Side-chain replacements in a nanobody designed against a DUF4286 family protein

The target is a DUF4286 family protein from Bacteroidales, possibly a single domain of it: MLAYNITFTMDYNVVNFWEQWIVQKFFPMMLETSLHSPKIFKVYTNATEQRIFTVQFLVESFSDYDSFQKDNEAAIIKQLAKTFGNDVVCFTSFIQEISLE

The starting nanobody, numbered sequentially along its chain, is: EVQLVESGGGLVQPGGSLRLSCAASGFSLGLYRMSWVRQAPGKGLEWVSYINDIDGSTNYADSVKGRFTISRDNSKNTLYLQMNSLRAEDTASYYCARDLDDNGNYDVWGQGTLVTVSS

Predicted complex (target, then binder):
């Protein structure tokens, strides 16, 4: 199993703008890619003012990930930066499920 | 668009109970601190209760502690206020509101539901 994760960090007063952007811009852009089956997670932290959300997508192959990085990822990150500046920051990861012996 | 719609108000005798509902649309209620605020006839706004977005912890105005319970159901995108042991001074229009910040600012309001406590 391959997955692509985007973790967003923001202050509480930005959450409503982020939620609108996620629904109105981000998910429509992602639906046009090879990534699919999104799940959204609220990340709990101790005693912080920040709100953290991870969006996870399934990826069918390394080739699909390479195409996504080449064709889509930069535009998505640029739109995030254009929309929010420093108010929402993110980091991404690409992960593979492994089995332990 | 974002919207809050309250319901469940009505006429009730002192000592009675009512449950108010607040249906949210256009946003996910569980991501936000949500409050109940009331306005008695001819008076200003009085904060009643909130429920926290992080852990669901609650807080109440002293005037309603022990009698009122705020709750939410994220699967129905609905906020509730259970009002028990109602008194004449609880007569008011009740509004649900989405907290904007920690300073008592609210950016989304419902139209309100009237609760009348009278013999």
């Amino acid at each position: 199993m391959l997955a692509y994760n985007i973790t967003f960090t923001m202050d509480y007063n930005v959450v409503n703008f982020w939620e609108q952007w996620i629904v109105q811009k981000f998910f429509p852009m992602m639906l046009e890619t090879s990534l699919h089956s999104p799940k959204i997670f609220k990340v709990y932290t101790n005693a912080t003012e920040q709100r953290i959300f991870t969006v996870q997508f399934l990826v069918e192959s390394f080739s699909d990930y390479d195409s996504f990085q080449k064709d889509n990822e930069a535009a998505i990150i640029k739109q995030l930066a254009k929309t929010f500046g420093n108010d929402v920051v993110c980091f991404t990861s690409f992960i593979q499920e492994i089995s332990l012996e | 668009e974002v919207q809050l719609v309250e319901s469940g108000g009505g006429l009730v005798q002192p000592g009675g109970s009512l449950r108010l509902s607040c249906a949210a649309s256009g946003f996910s209620l569980g991501l936000y601190r949500m409050s109940w605020v009331r306005q008695a006839p001819g008076k200003g706004l009085e904060w009643v209760s909130y429920i926290n977005d992080i852990d669901g912890s609650t807080n109440y105005a002293d005037s309603v502690k022990g009698r009122f319970t705020i709750s939410r159901d994220n699967s129905k995108n609905t906020l509730y206020l259970q009002m028990n042991s109602l008194r004449a001074e609880d007569t008011a229009s009740y509004y649900c509101a989405r907290d904007l910040d920690d300073n008592g600012n609210y950016d989304v309001w419902g139209q309100g539901t009237l609760v009348t406590v009278s013999s």

All structures and binding outcomes described here come from computational prediction, not measurement.

In the first round, G30S/R33E in CDR1 is strongly disfavored by the calculation relative to the parent, the best design so far. The parent's G30 and R33 make backbone hydrogen bonds to target K42 and Y12, respectively. Glutamate could relieve the repulsion between R33 and target R51, but the variant cannot be placed reliably, so the cause is unclear.

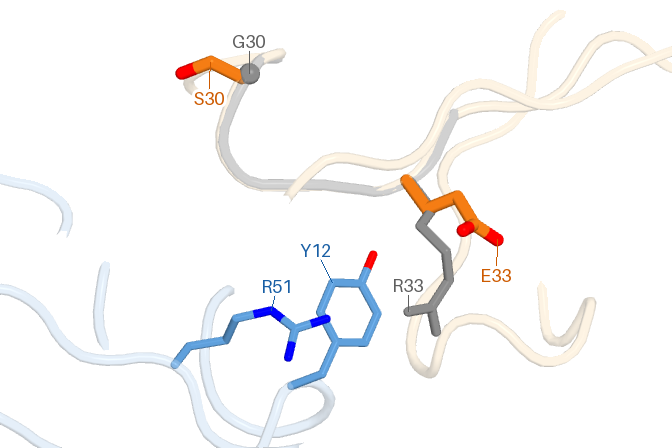
G30S/R33E is overlaid on the parent's pose near target Y12 and R51, with old side chains gray, new ones orange and target residues blue. These views use one predicted model apiece and draw its polar contacts as dashes; the text counts only contacts that most of the models share.

With G30N/D101N, predicted affinity decreases sharply. The replacements add a side chain where G30 meets target K42 and neutralize a CDR3 aspartate that only grazes target Y12. No dependable pose emerges to show which matters.

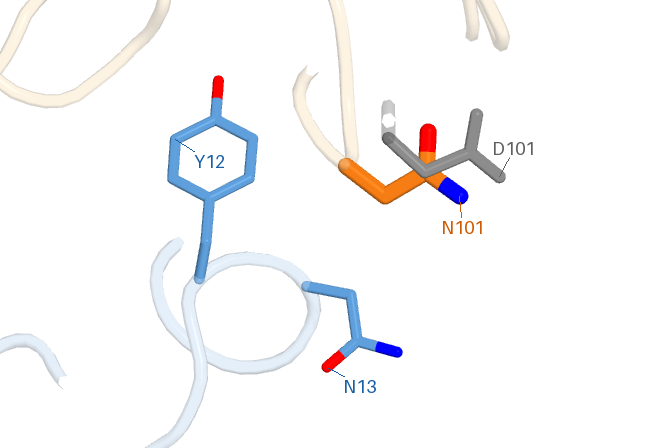
D101N is overlaid on the parent's pose beside target Y12 and N13.

R33V/D53Y is predicted to weaken binding greatly. D53 in CDR2 rests against target Y12, hydrogen bonds through the backbone to K42 and forms a salt bridge with R51. Tyrosine cannot supply that charge, a plausible cost, although R33 also changes and the binding mode is uncertain.

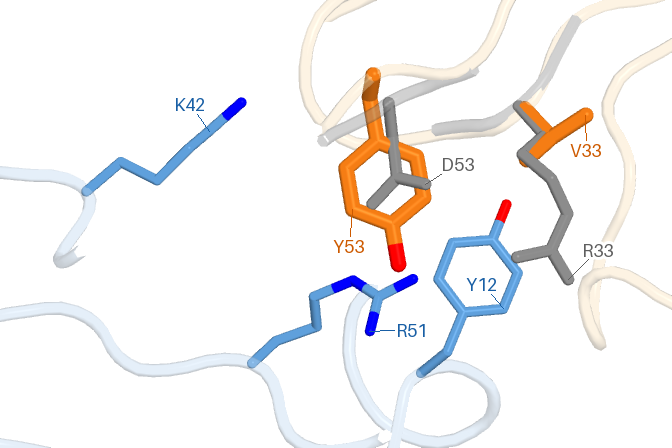
R33V/D53Y is overlaid on the parent's pose with target Y12, K42 and R51.

L31Y/D53W/I54H is expected to reduce affinity substantially. In the parent, L31 lies against target V15, E19 and F53, and I54 against target R51. Bulky rings may crowd this region while removing the D53 salt bridge, but the model settles on no clear arrangement.

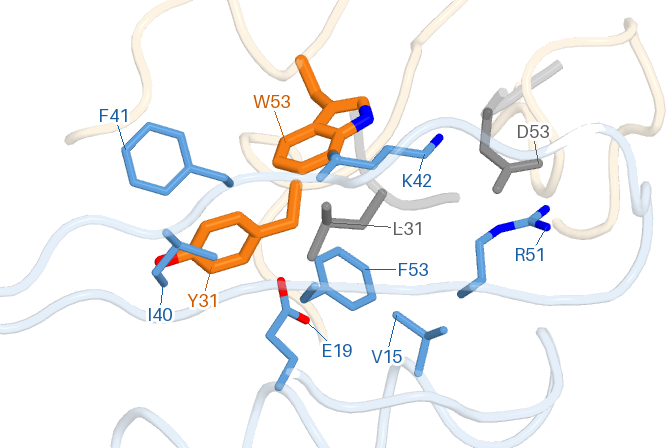
L31Y/D53W is shown with target V15, E19, I40, F41, K42, R51 and F53.

The calculation strongly disfavors F27V/I54G. Binder F27 hardly reaches target E19, whereas glycine at 54 gives up the side chain that covers target R51. Lost packing may contribute, though the variant has no reliable pose.

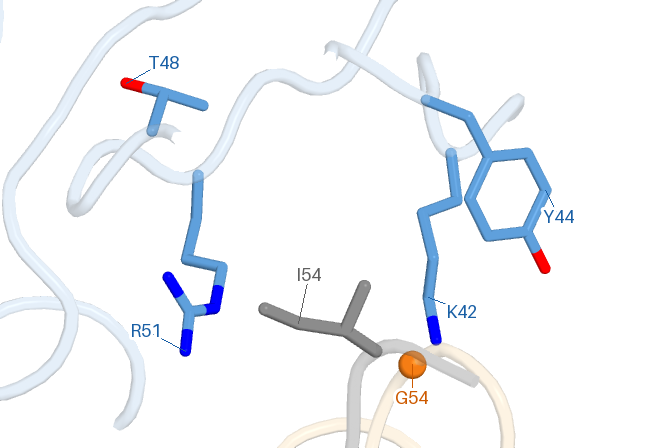
I54G is overlaid on the parent's pose near target K42, Y44, T48 and R51.

F27S/S28W in CDR1 is predicted to strengthen binding and becomes the parent. W28 keeps the backbone hydrogen bond to target E19 and spreads its ring over target E19, I22, V23, F27 and I40. The side-chain hydrogen bond to E19 now comes from S27 instead of S28, and binder I54 gains a backbone hydrogen bond to target Y44. The pair appears to cover a largely hydrophobic patch without sacrificing a polar contact.

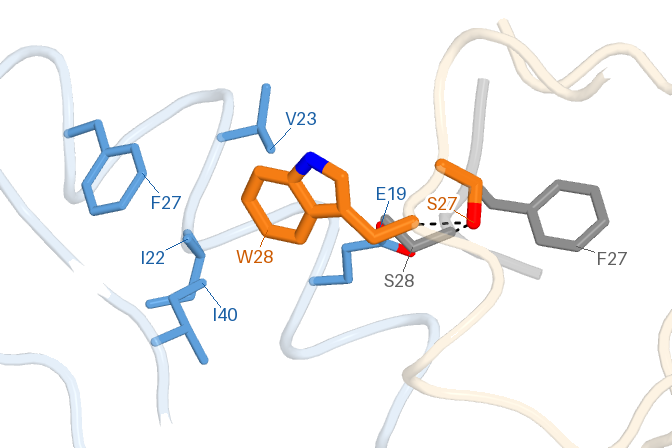
F27S/S28W is shown with target E19, I22, V23, F27 and I40.

Predicted affinity decreases greatly with G30L/Y32T. L30 retains the backbone bond to target K42 and adds packing there. However, Y32 lay against target V15, N16 and E19 and hydrogen bonded to E19, while T32 merely brushes Y12 and N16, probably because it is too short. Binder I54 also loses its bond to target Y44 and gains contact with T48.

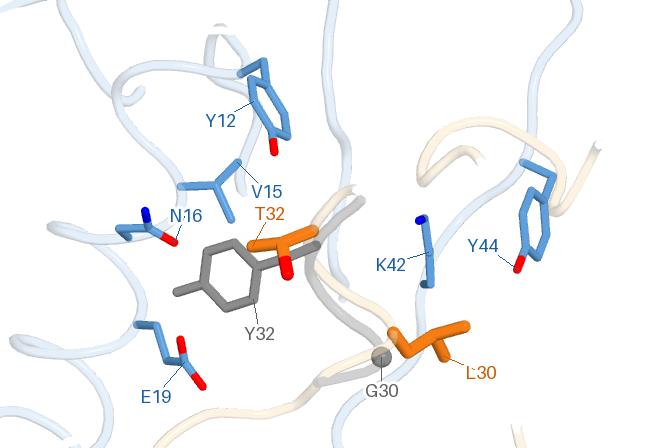
G30L/Y32T is shown with target Y12, V15, N16, E19, K42 and Y44.

Y32F/D53E is heavily disfavored by the calculation. Though conservative, these replacements remove the hydroxyl available to target E19 and lengthen the acid that pairs with target R51. Either could disturb precise polar geometry, but no trustworthy pose distinguishes them.

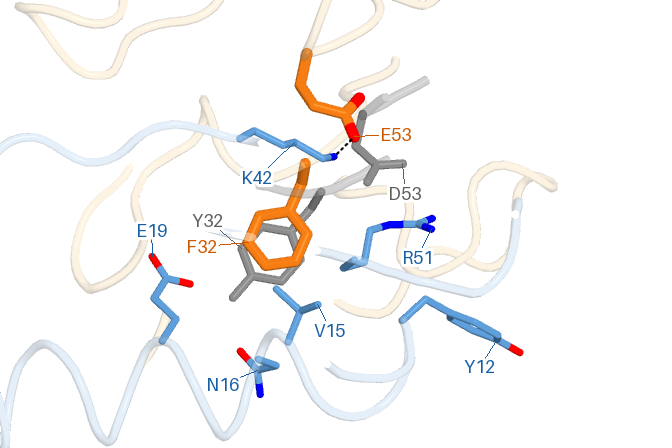
Y32F/D53E is shown with target Y12, V15, N16, E19, K42 and R51.

For L31I/Y32R, the calculation predicts much weaker binding. Both parent residues lie against target V15 and E19. Arginine could pair with E19, but it lacks tyrosine's ring, and isoleucine branches closer to the backbone than leucine. Poorer fit is a possibility, with the docking left unresolved.

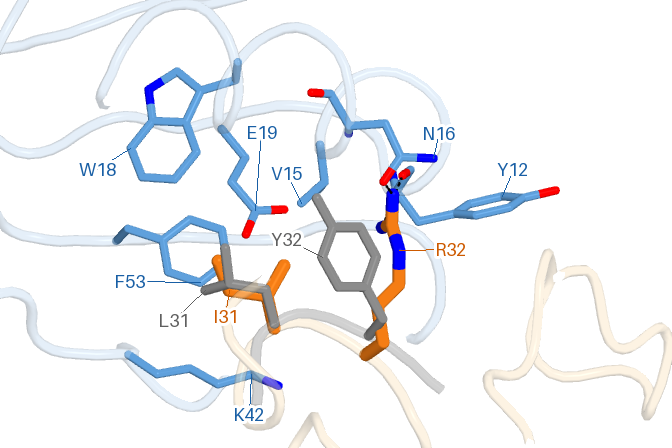
L31I/Y32R is shown with target Y12, V15, N16, W18, E19, K42 and F53.

R33G/R98W is expected to reduce affinity markedly. In this parent, R33 leans on target Y12, and R98 in CDR3 forms a salt bridge with target E19. Glycine removes the packing side chain and tryptophan the charge, and the model finds no convincing complex.

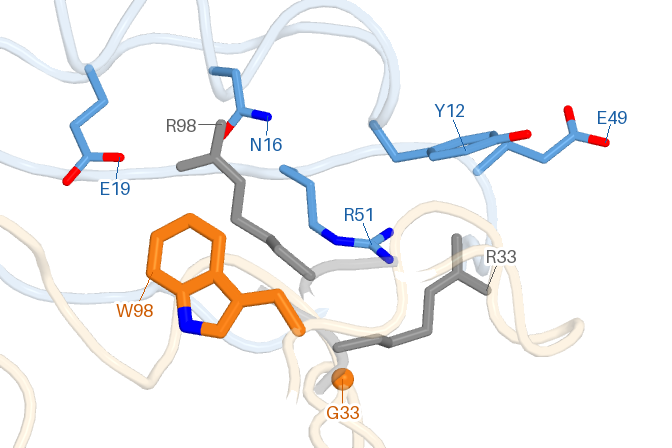
R33G/R98W is shown with target Y12, N16, E19, E49 and R51.

Predicted affinity again decreases steeply with Y32A/D107E. D107 in CDR3 only skims target N16, so losing the Y32 ring and its hydrogen bond to target E19 seems the likelier cause. The variant's placement is too uncertain to confirm this.

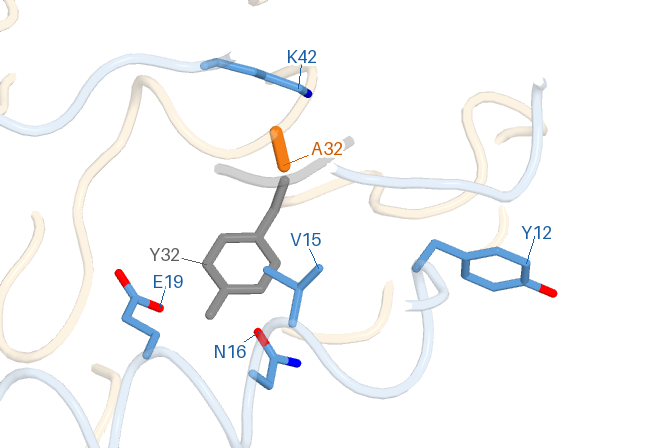
Y32A is shown with target Y12, V15, N16, E19 and K42.

R33D/L100F is predicted to weaken binding severely. D33 keeps the backbone bond to target Y12 and ends the repulsion with R51, but loses arginine's packing on Y12. In CDR3, where L100 scarcely touched Y12, F100 lies against target N16 and F17, and binder D102 settles against Y12. These contacts do not explain so large a loss.

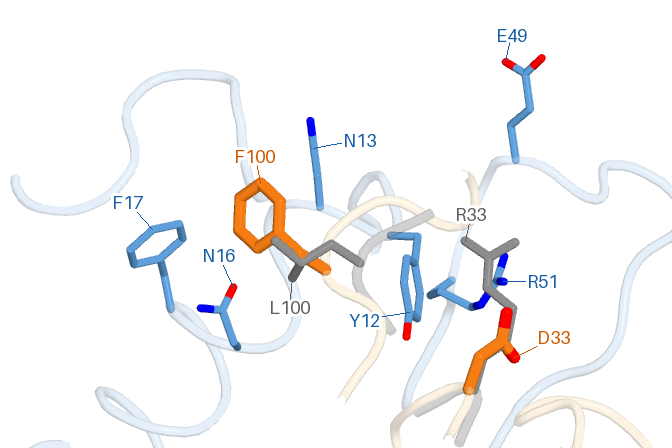
R33D/L100F is shown with target Y12, N13, N16, F17, E49 and R51.

The calculation favors G30N/D102K, which is carried forward. N30 preserves the backbone bond to target K42. D102 had no stable contact, whereas K102 lays its long side chain against target Y12, despite bringing positive charge near R51. Binder L100 now meets target N16, and R33 is no longer close to R51. The added packing may account for the gain. G30N also appeared in a disfavored pair, so its effect cannot be judged alone.

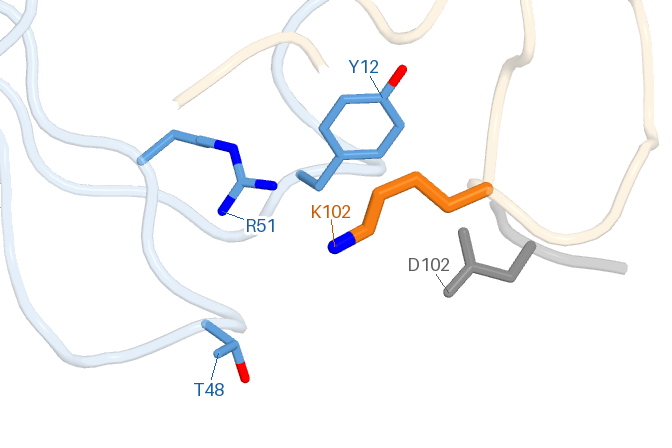
D102K is shown with target Y12, T48 and R51.

R33D/I54W/L100T is expected to enhance affinity and becomes the new parent. W54 keeps isoleucine's contacts with target Y44 and R51, including the backbone bond to Y44, and extends to K42 and F53. A broad ring plausibly suits these aromatic and long basic side chains. D33 retains the backbone bond to target Y12, T100 maintains packing on N16, and binder N30 adds a hydrogen bond to K42. No replacement is isolated, but R33D is evidently tolerated in this setting.

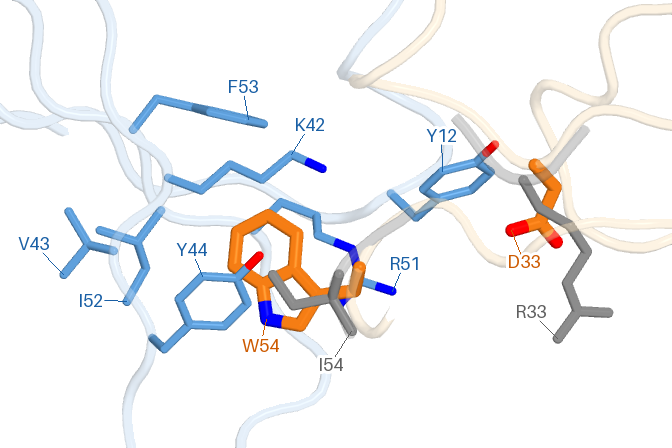
R33D/I54W is shown with target Y12, K42, V43, Y44, R51, I52 and F53.

With W28R/N30E/L31N, predicted affinity decreases drastically. R28 keeps only the backbone bond to target E19 and abandons the hydrophobic patch. E30 keeps only the backbone bond to K42, and N31 touches F53 but no longer V15 or E19. Binder W54 slips from target K42 and F53 toward T48. New hydrogen bonds from binder G26 to target Q20 and binder R98 to target N16 apparently cannot offset the lost packing.

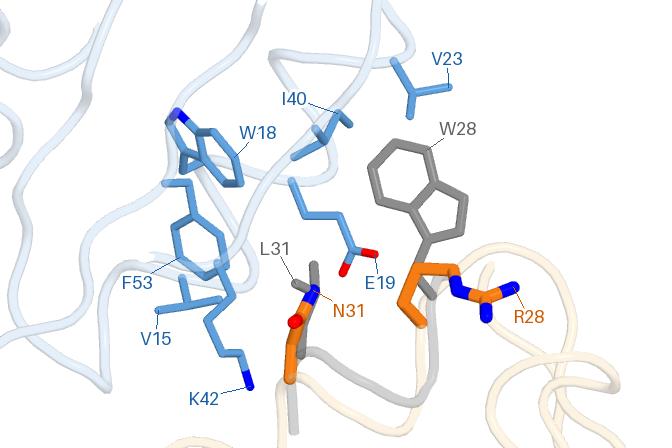
W28R/L31N is shown with target V15, W18, E19, V23, I40, K42 and F53.

Y32L/T100S is disfavored by the calculation. L32 packs against target Y12, V15 and N16 but loses all contact with E19, and S100 only grazes Y12, N13 and N16. Binder D107 gains a hydrogen bond to N16, while N30 loses its side-chain bond to K42 and W54 withdraws from K42 and F53. The smaller residues seem to loosen the interface beyond their own positions.

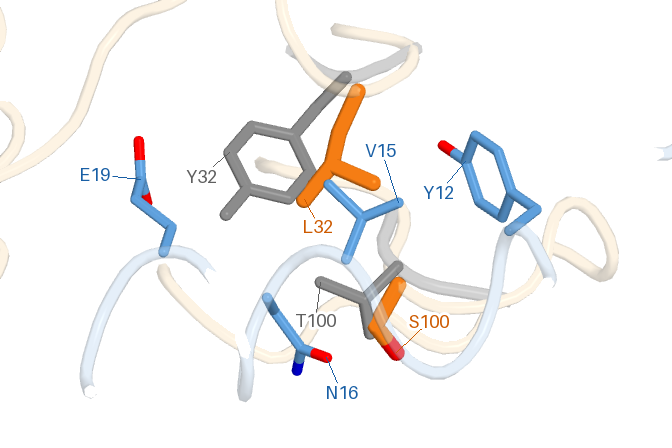
Y32L/T100S is shown with target Y12, V15, N16 and E19.

The best design carries F27S/S28W/G30N/R33D/I54W/L100T/D102K, has a confidently modelled interface and is predicted to bind far more strongly than the starting nanobody: EVQLVESGGGLVQPGGSLRLSCAASGSWLNLYDMSWVRQAPGKGLEWVSYINDWDGSTNYADSVKGRFTISRDNSKNTLYLQMNSLRAEDTASYYCARDTDKNGNYDVWGQGTLVTVSS

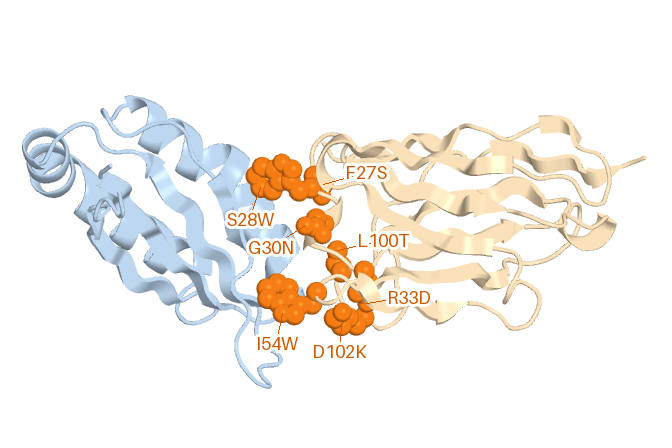
The final complex is shown with the target pale blue, the binder pale orange and side chains that differ from the start as orange spheres.

The predictions favor large aromatic side chains at binder position 28, over target I22, V23, F27 and I40, and at 54, against target K42, Y44, R51 and F53. They favor leucine at 31 and tyrosine at 32 against target V15 and E19, with S27 and Y32 hydrogen bonding to E19 and R98 pairing with its charge. A short acid at 53 suits target R51, and asparagine at 30 can hydrogen bond to K42. Target Y12 takes backbone bonds from binder positions 33 and 99 and packing from K102, while T100 covers target N16.

The calculation argues against replacing L31, Y32 or D53, even conservatively, against stripping the side chain from 54, and against trading hydrophobic packing for polar groups at 28 and 31. Removing nearby like charges does not by itself ensure a predicted gain. Because every round combines replacements, these preferences are inferences from combinations.